Changing an antibody against ribonuclease HII

The target is ribonuclease HII from Campylobacterales, or possibly one domain of it: MICGIDEAGRGCICGSMFMCGVLGTEETLENLGIKDSKKLSESKRKAIAQELQILAKQHHIAYHIVEKTATQIDSQGLSACLKSALTEITTYFSSQTHTFIFDGNTTFGLTLKAPQTLQTIIKGDSKHLLIGAASILAKVAKDTQMHQLHEQYPHYNLASNKGYGTKAHIQAISQYGYTPFHRRSFAITPTPKL

The starting antibody Fv, with its heavy and light chains each numbered sequentially, is: VH: EVQLQQSGAELVKPGASVKLSCTASGFTINDYSIHWVKQRPEQGLEWIGRIMPYKNLAKYDPKFQGKATITADTSSNSAYLQLSSLTSEDTAVYYCSRLSRILVLGYWGQGTLVTVSA VL: DIQMTQSPSSLSASLGGKVTITCKASQDIYLDVAWYQHKPGKGPRLLIHYTSKLQPGIPSRFSGSGSGRDYSFSISNLEPEDIATYYCLQYKSGFTFGGGTKLEIK

Computed backbone of the complex, before any changes:
Amino acid sequence: MICGIDEAGRGCICGSMFMCGVLGTEETLENLGIKDSKKLSESKRKAIAQELQILAKQHHIAYHIVEKTATQIDSQGLSACLKSALTEITTYFSSQTHTFIFDGNTTFGLTLKAPQTLQTIIKGDSKHLLIGAASILAKVAKDTQMHQLHEQYPHYNLASNKGYGTKAHIQAISQYGYTPFHRRSFAITPTPKL
Amino acid sequence: EVQLQQSGAELVKPGASVKLSCTASGFTINDYSIHWVKQRPEQGLEWIGRIMPYKNLAKYDPKFQGKATITADTSSNSAYLQLSSLTSEDTAVYYCSRLSRILVLGYWGQGTLVTVSA
Amino acid sequence: DIQMTQSPSSLSASLGGKVTITCKASQDIYLDVAWYQHKPGKGPRLLIHYTSKLQPGIPSRFSGSGSGRDYSFSISNLEPEDIATYYCLQYKSGFTFGGGTKLEIK
Repeated sequence: MICGIDEAGRGCICGSMFMCGVLGTEETLENLGIKDSKKLSESKRKAIAQELQILAKQHHIAYHIVEKTATQIDSQGLSACLKSALTEITTYFSSQTHTFIFDGNTTFGLTLKAPQTLQTIIKGDSKHLLIGAASILAKVAKDTQMHQLHEQYPHYNLASNKGYGTKAHIQAISQYGYTPFHRRSFAITPTPKL
Repeated sequence: EVQLQQSGAELVKPGASVKLSCTASGFTINDYSIHWVKQRPEQGLEWIGRIMPYKNLAKYDPKFQGKATITADTSSNSAYLQLSSLTSEDTAVYYCSRLSRILVLGYWGQGTLVTVSA
Repeated sequence: DIQMTQSPSSLSASLGGKVTITCKASQDIYLDVAWYQHKPGKGPRLLIHYTSKLQPGIPSRFSGSGSGRDYSFSISNLEPEDIATYYCLQYKSGFTFGGGTKLEIK
């Protein structure tokens, strides 16, 4: 079995980064529409996440989600949080697989000891169903948090921008300040007030 | 406690069919897959197939295509193995099993002996 | 299809002794091997998964090792309760059991 790994919210200016590992076989995931999920609506992506959660309950797959908060990102740095999340996931599944595949082009300096391997795969969420499943679960966790924060802080349009630094989001920060959930260590490009 | 209780021994004639049952307690079968395994006298174990009751989706080893039919009834919390066109090669103990959280066959029924005799 | 060749087919050993059972796969199975104990009138009992990982409640006198195609299972400090048939299982692609090893203790 292989563990596929991906994160969501790496580039956001608000809220947590979530990283997910999914253990299983690609055969188990073939008919869920995972490879096309990035083209789907938020509601359809959530439906696939619910199917993945059912498969995990049935022990056809296993998954683990790691959250790194805005406070953790500000105090430790984004790369350190990503490395820490990778370490937590690879440790969590270490008794069930030695083979880990992670979306992207860097492991943030994480090197596993033999016989464990951690490979990066550019556009891995489109190439491997286990990475694609991890991407969906991480993204749904991120989107769920952003909807919850929007209810608490409605001026920032978090339900729509999902924590990304849109023009309207940056303008809301200029007008209302940061929330406790903003990544204050991230540079934002000020947009002139209109 | 997770348990799988299988139906009693069967004595059947060649060419007949038989339907074996596996009733779960301590879990709802709709939340899991149920697997079937064959053990011939003085021989090893063979995986037959499994059913995912949630999707009503069965999968079989190619050797058992056309021989075995696996079904489930969520209202009785039971899975079934039907064997058709019985021959002496079908004389065996048949087990039902469920995956554990480590994704292998971790829970097993007690087995059902099927004897095919003229 | 992955074949599993288990040996020996039977063993006899003394109490307190040690035995080793082997399984050879027809191709690399990347540590996806489990070991079962089977006693008459009961279903198989899972002892070890992922080559060497003991199930909760299984005594440490049971052990597993191996890589590639070649896997081993050992029981040390043999006890009367260890009288059983033992099977390997590969689970890399489908499920294939070894032929079994009957263990008797003198």

All structures and changes in binding described here are computed, and none has been measured.

Does heavy Y54F/S100D make this antibody a better binder? No, it is predicted to be a worse one. In the parent sequence, heavy Tyr54 in CDR-H2 hydrogen-bonds to the target's Glu51 and rests against its Ile54, while heavy Ser100 in CDR-H3 only grazes target His59. Phenylalanine keeps the ring but lacks the hydroxyl, and aspartate brings a charge to the edge of the interface. Either could be costly, but the mutant cannot be placed reliably on the target, so its contacts are unknown.

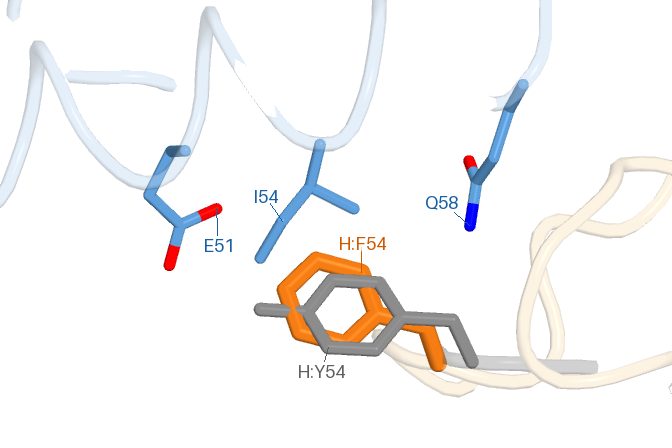
Heavy Y54F beside target Glu51, Ile54 and Gln58, with the old side chain in gray, the new one in orange and the target's residues in blue. Each close-up shows one of several predicted models, with close polar atoms joined by dashes; some don't hold up in repeat predictions, and the text doesn't count them.

After heavy D31G, how well does the antibody bind? Probably less well than before, according to the prediction. Heavy Asp31 in CDR-H1 lies against the target's Lys57 and forms a salt bridge with it. Glycine has no side chain to do either job and also makes a loop more flexible. The mutant's position is uncertain, but the lost charge pair is a likely cause.

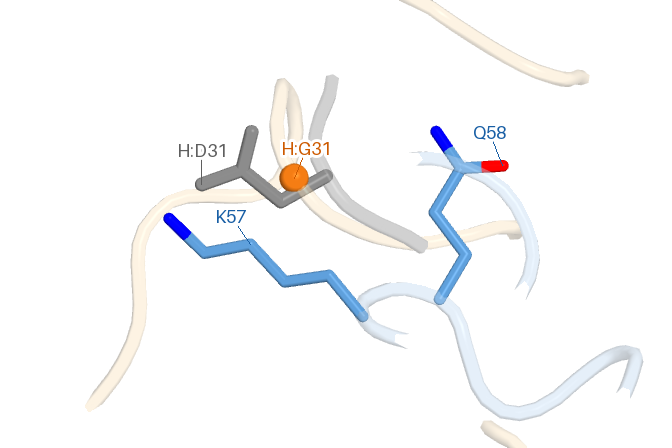
Heavy D31G with target Lys57 and Gln58.

Could light Y50D cost the antibody some of its grip? Yes, the predicted grip loosens. Light Tyr50 in CDR-L2 lies along the target loop of Gln96, Thr97 and His98, and hydrogen-bonds to the backbone of His98. No dependable arrangement emerges for the mutant, though a short, charged aspartate seems ill suited to covering the surface that the ring covers.

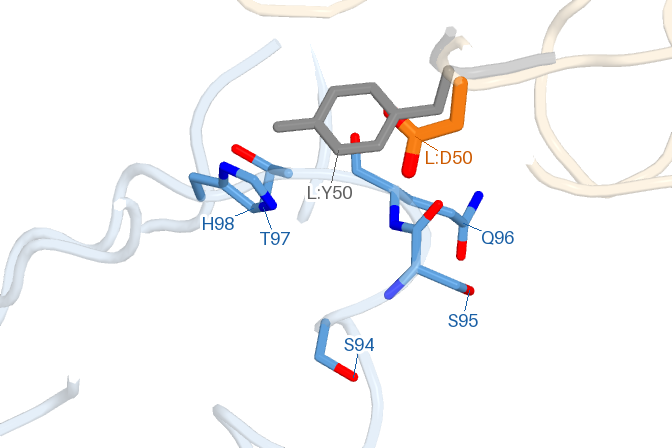
Light Y50D, laid onto the parent's pose, with target Ser94 through His98.

How does heavy I102G/light Y30R change binding? It erodes predicted binding. Heavy Ile102 in CDR-H3 brushes the target's Met1 and Gln96, and light Tyr30 in CDR-L1 has no lasting contact with the target. Such sparse contacts do not explain the loss, and the mutant's own are unresolved. Glycine might loosen CDR-H3, but its effect cannot be separated from that of the arginine.

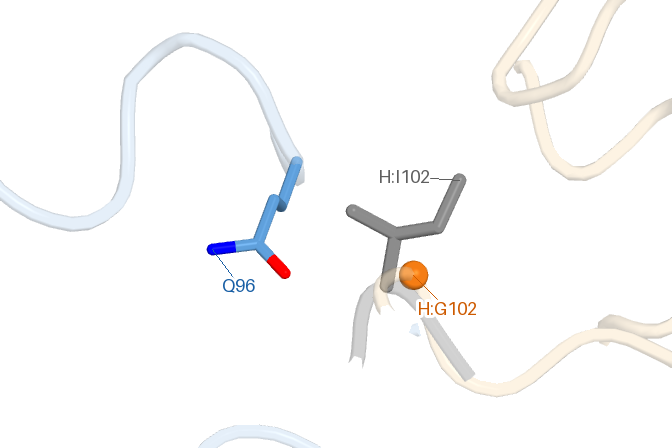
Heavy I102G with target Gln96.

How does heavy Y54T/S100R rate as a modification? Harmful to predicted binding, most likely. Threonine has a hydroxyl, but is probably too short to reach target Glu51 and Ile54 as tyrosine does. Arginine puts a long, positive side chain where a small serine sat near target His59. The modelled complex is again uncertain, and since both mutants at these positions alter Tyr54 and Ser100 together, neither position can be singled out.

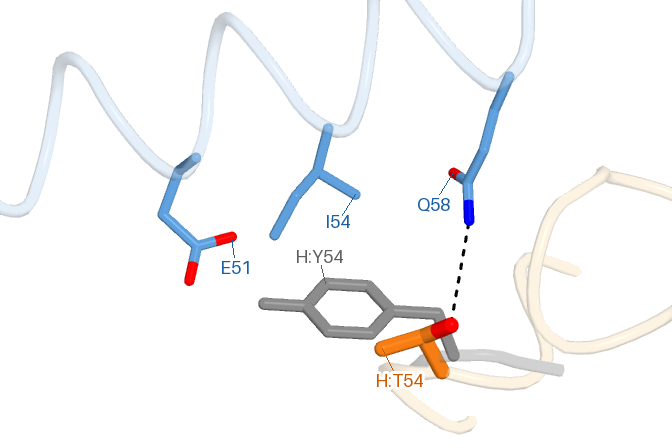
Heavy Y54T with target Glu51, Ile54 and Gln58.

Is the light Y50K mutant a stronger binder? No, it is predicted to be weaker. Lysine is longer than aspartate and opposite in charge, yet it too leaves the antibody without a well-defined placement. This suggests that the trouble lies in giving up tyrosine's flat ring and hydroxyl along target Gln96 to His98, whichever charge replaces them.

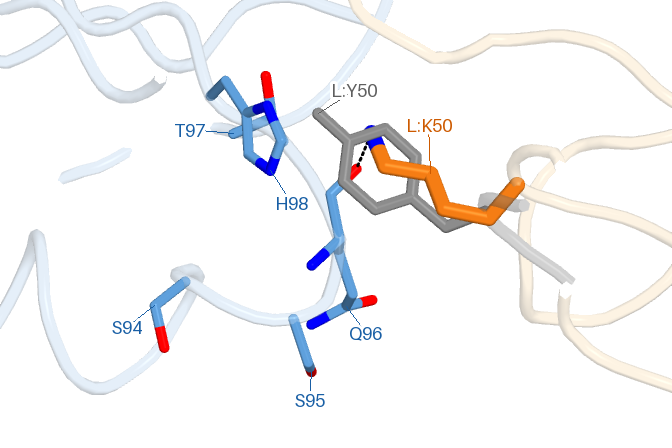
Light Y50K with target Ser94 through His98.

Does heavy R98K improve the antibody? No, its computed binding is worse. Heavy Arg98, at the base of CDR-H3, has only a glancing contact with target His59, and lysine keeps the positive charge. That contact says little about the result, and the mutant offers no trustworthy structure. Arginine here often braces an antibody's own loops, a role lysine may fill less well.

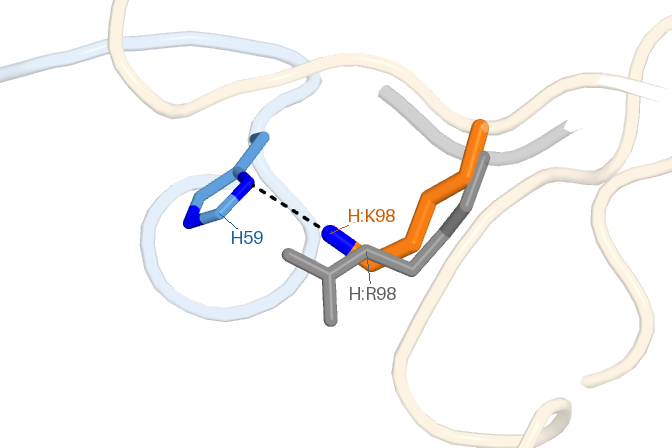
Heavy R98K with target His59.

After light Y50R, how well is the antibody expected to bind? Probably less well than before. Arginine has a flat tip that can stack and donate hydrogen bonds, but the prediction finds no convincing fit for it. With aspartate, lysine and arginine all falling short of tyrosine, this target loop appears to prefer an uncharged aromatic partner.

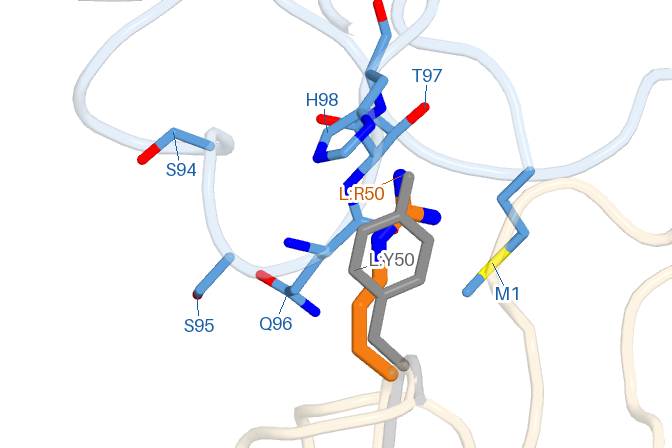
Light Y50R, laid onto the parent's pose, with target Met1 and Ser94 through His98.

Could heavy Y54F/K55M weaken the antibody's hold? Yes, the modelled hold loosens. In the parent sequence, both CDR-H2 residues engage the target's Glu51, Tyr54 through a hydrogen bond and Lys55 through a salt bridge. Phenylalanine and methionine keep similar bulk but can make neither bond. Leaving an acidic group without its partners is a plausible cause, though the mutant's contacts are unclear and neither change is tested alone.

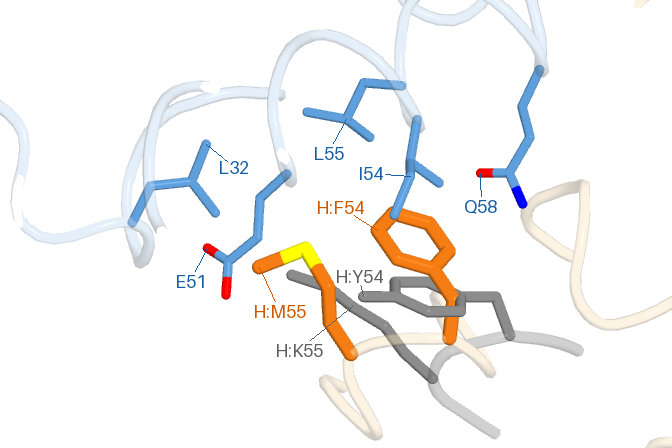
Heavy Y54F/K55M with target Leu32, Glu51, Ile54, Leu55 and Gln58.

What does heavy S33Y do to binding? It is predicted to erode it. Heavy Ser33 in CDR-H1 hydrogen-bonds to the target's His60, which heavy Met52 and Leu99 also press against. Tyrosine carries its hydroxyl much farther from the backbone, on a bulky ring. The mutant has no reliable fit to inspect, but crowding around the histidine is a reasonable inference.

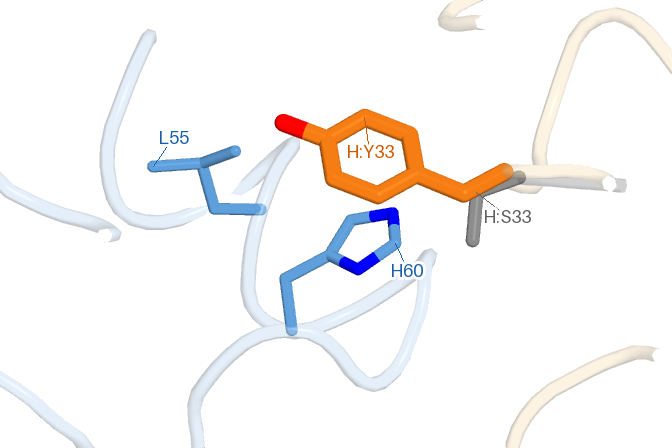
Heavy S33Y with target Leu55 and His60.

How should heavy R101N/light L31Y be rated? Most likely harmful, by the computation. Heavy Arg101 in CDR-H3 leans on target His59, and light Leu31 in CDR-L1 on target His98. Asparagine shortens the first side chain and removes its charge, while tyrosine enlarges the second. Where the mutant sits is uncertain, so the loss belongs to the pair, and the parent sequence is still the starting one.

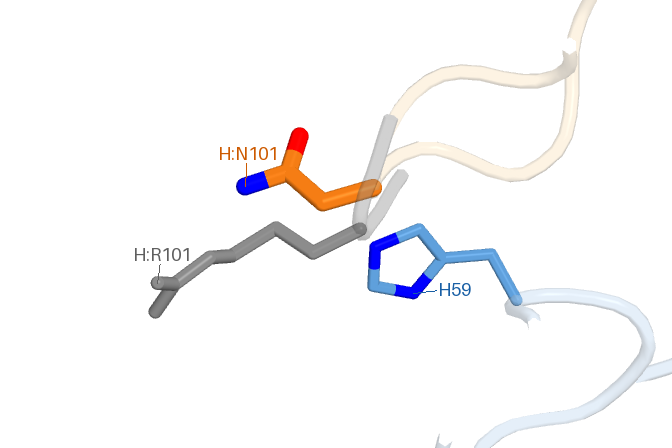
Heavy R101N with target His59.

Is the heavy I102Y mutant a stronger binder? Yes, it is predicted to be stronger. Where isoleucine only skimmed the target's Met1 and Gln96, tyrosine packs against Gln96. A broad ring can lie against a glutamine side chain, and a benefit from bulk would also fit the earlier loss with the glycine-containing mutant. Heavy Arg101 stops resting on target His59, so that contact seems dispensable. This mutant becomes the parent sequence.

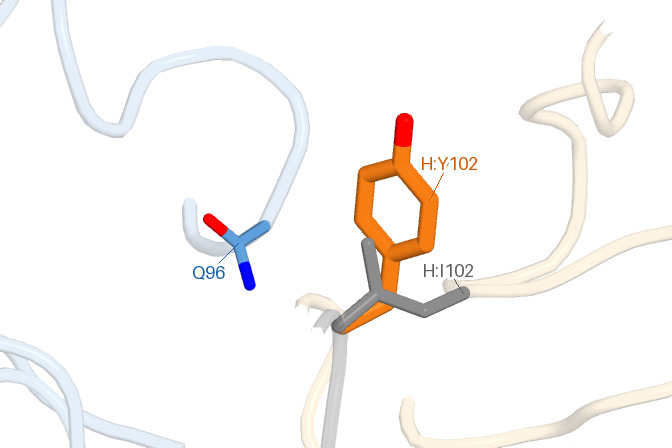
Heavy I102Y with target Gln96.

Does light K53S make the antibody a better binder? Yes, in the prediction it does. Light Lys53 in CDR-L2 simply lay against the target's Ser95, whereas serine hydrogen-bonds to that residue's backbone. A short hydroxyl side chain probably suits this close approach better than a long, flexible, charged one. The change joins heavy I102Y in the parent sequence.

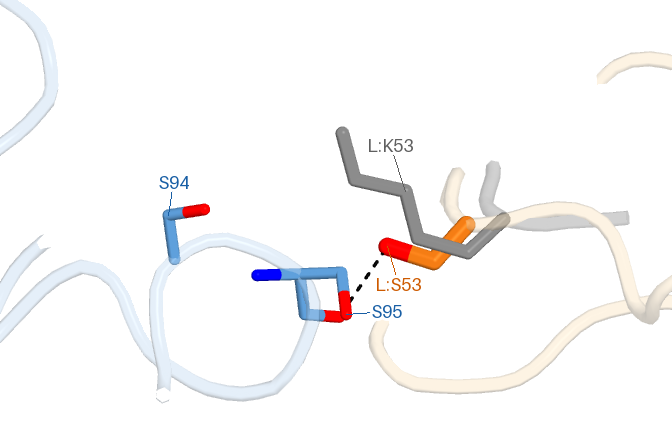
Light K53S with target Ser94 and Ser95.

After heavy Y32H/light L31W, how well does the antibody bind? Probably better than before, as modelled. Heavy Tyr32 in CDR-H1 packed against target Gln58 and His59, and the smaller histidine only brushes these and Lys57. Light Trp31 keeps leucine's contact with target His98 while offering a wider face. That may explain the gain, but neither change is isolated, and tyrosine at light position 31 was part of a weaker pair, so a ring alone is no guarantee. Both changes are carried forward.

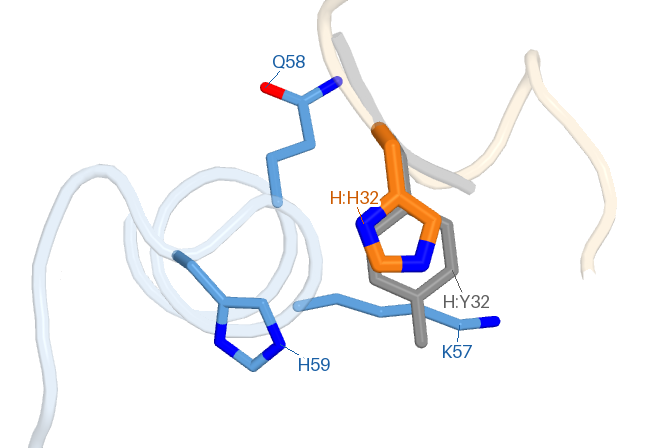
Heavy Y32H with target Lys57, Gln58 and His59.

Could heavy S33T cost the antibody some of its grip? No, the predicted grip stays about the same. Threonine keeps serine's hydrogen bond to target His60 and also packs against it, with no clear benefit. The site seems to have room for an extra methyl group, though not for tyrosine's ring. The parent sequence keeps Ser33.

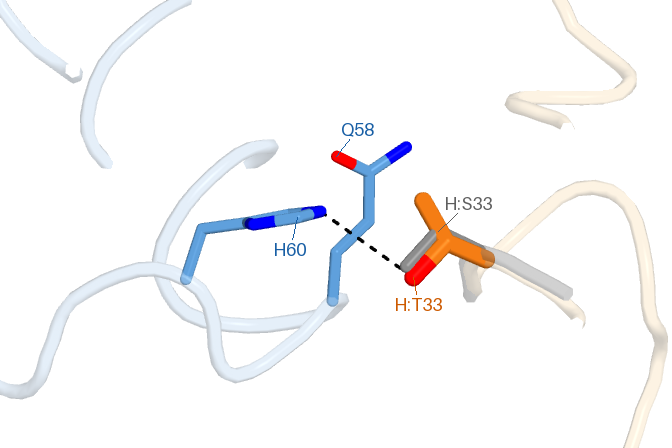
Heavy S33T with target Gln58 and His60.

The best design overall carries heavy Y32H/I102Y and light L31W/K53S. It is predicted to bind far better than the starting antibody, with moderate confidence in its modelled interface.

Its sequence is: VH: EVQLQQSGAELVKPGASVKLSCTASGFTINDHSIHWVKQRPEQGLEWIGRIMPYKNLAKYDPKFQGKATITADTSSNSAYLQLSSLTSEDTAVYYCSRLSRYLVLGYWGQGTLVTVSA VL: DIQMTQSPSSLSASLGGKVTITCKASQDIYWDVAWYQHKPGKGPRLLIHYTSSLQPGIPSRFSGSGSGRDYSFSISNLEPEDIATYYCLQYKSGFTFGGGTKLEIK

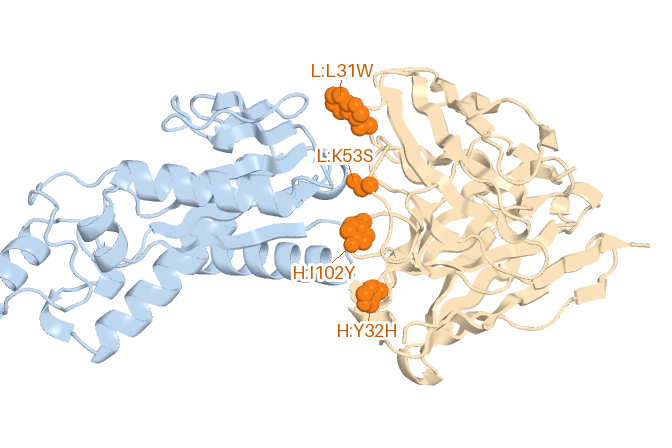
The whole final complex, with the target in pale blue, the antibody in pale orange and the side chains that differ from the start as orange spheres.

For this target, the predictions favor aromatic and short polar side chains along the loop from Ser95 to His98. Heavy Tyr102 covers Gln96, light Tyr50 runs along the loop and bonds to the His98 backbone, and light Ser53 and His49 bond to the Ser95 backbone. Light Trp31 lies on His98, though its evidence is shared with heavy His32.

Elsewhere they favor complementary charges: heavy Asp31 for target Lys57, heavy Lys55 for Glu51 and, although untested, heavy Lys59 for Glu27. Heavy Tyr54 still rests on target Ile54, but its hydrogen bond to Glu51 is absent from the final model. Target His60 suits a small hydroxyl side chain, serine or threonine, at heavy position 33. Heavy Leu99 and Leu103, never varied, supply nonpolar packing across target Met1, Leu23 and His59 to Ile61.

The predictions argue against a charge at light position 50, a bulky ring at heavy 33, lysine in place of heavy Arg98, and stripping away the partners of the target's Lys57 and Glu51.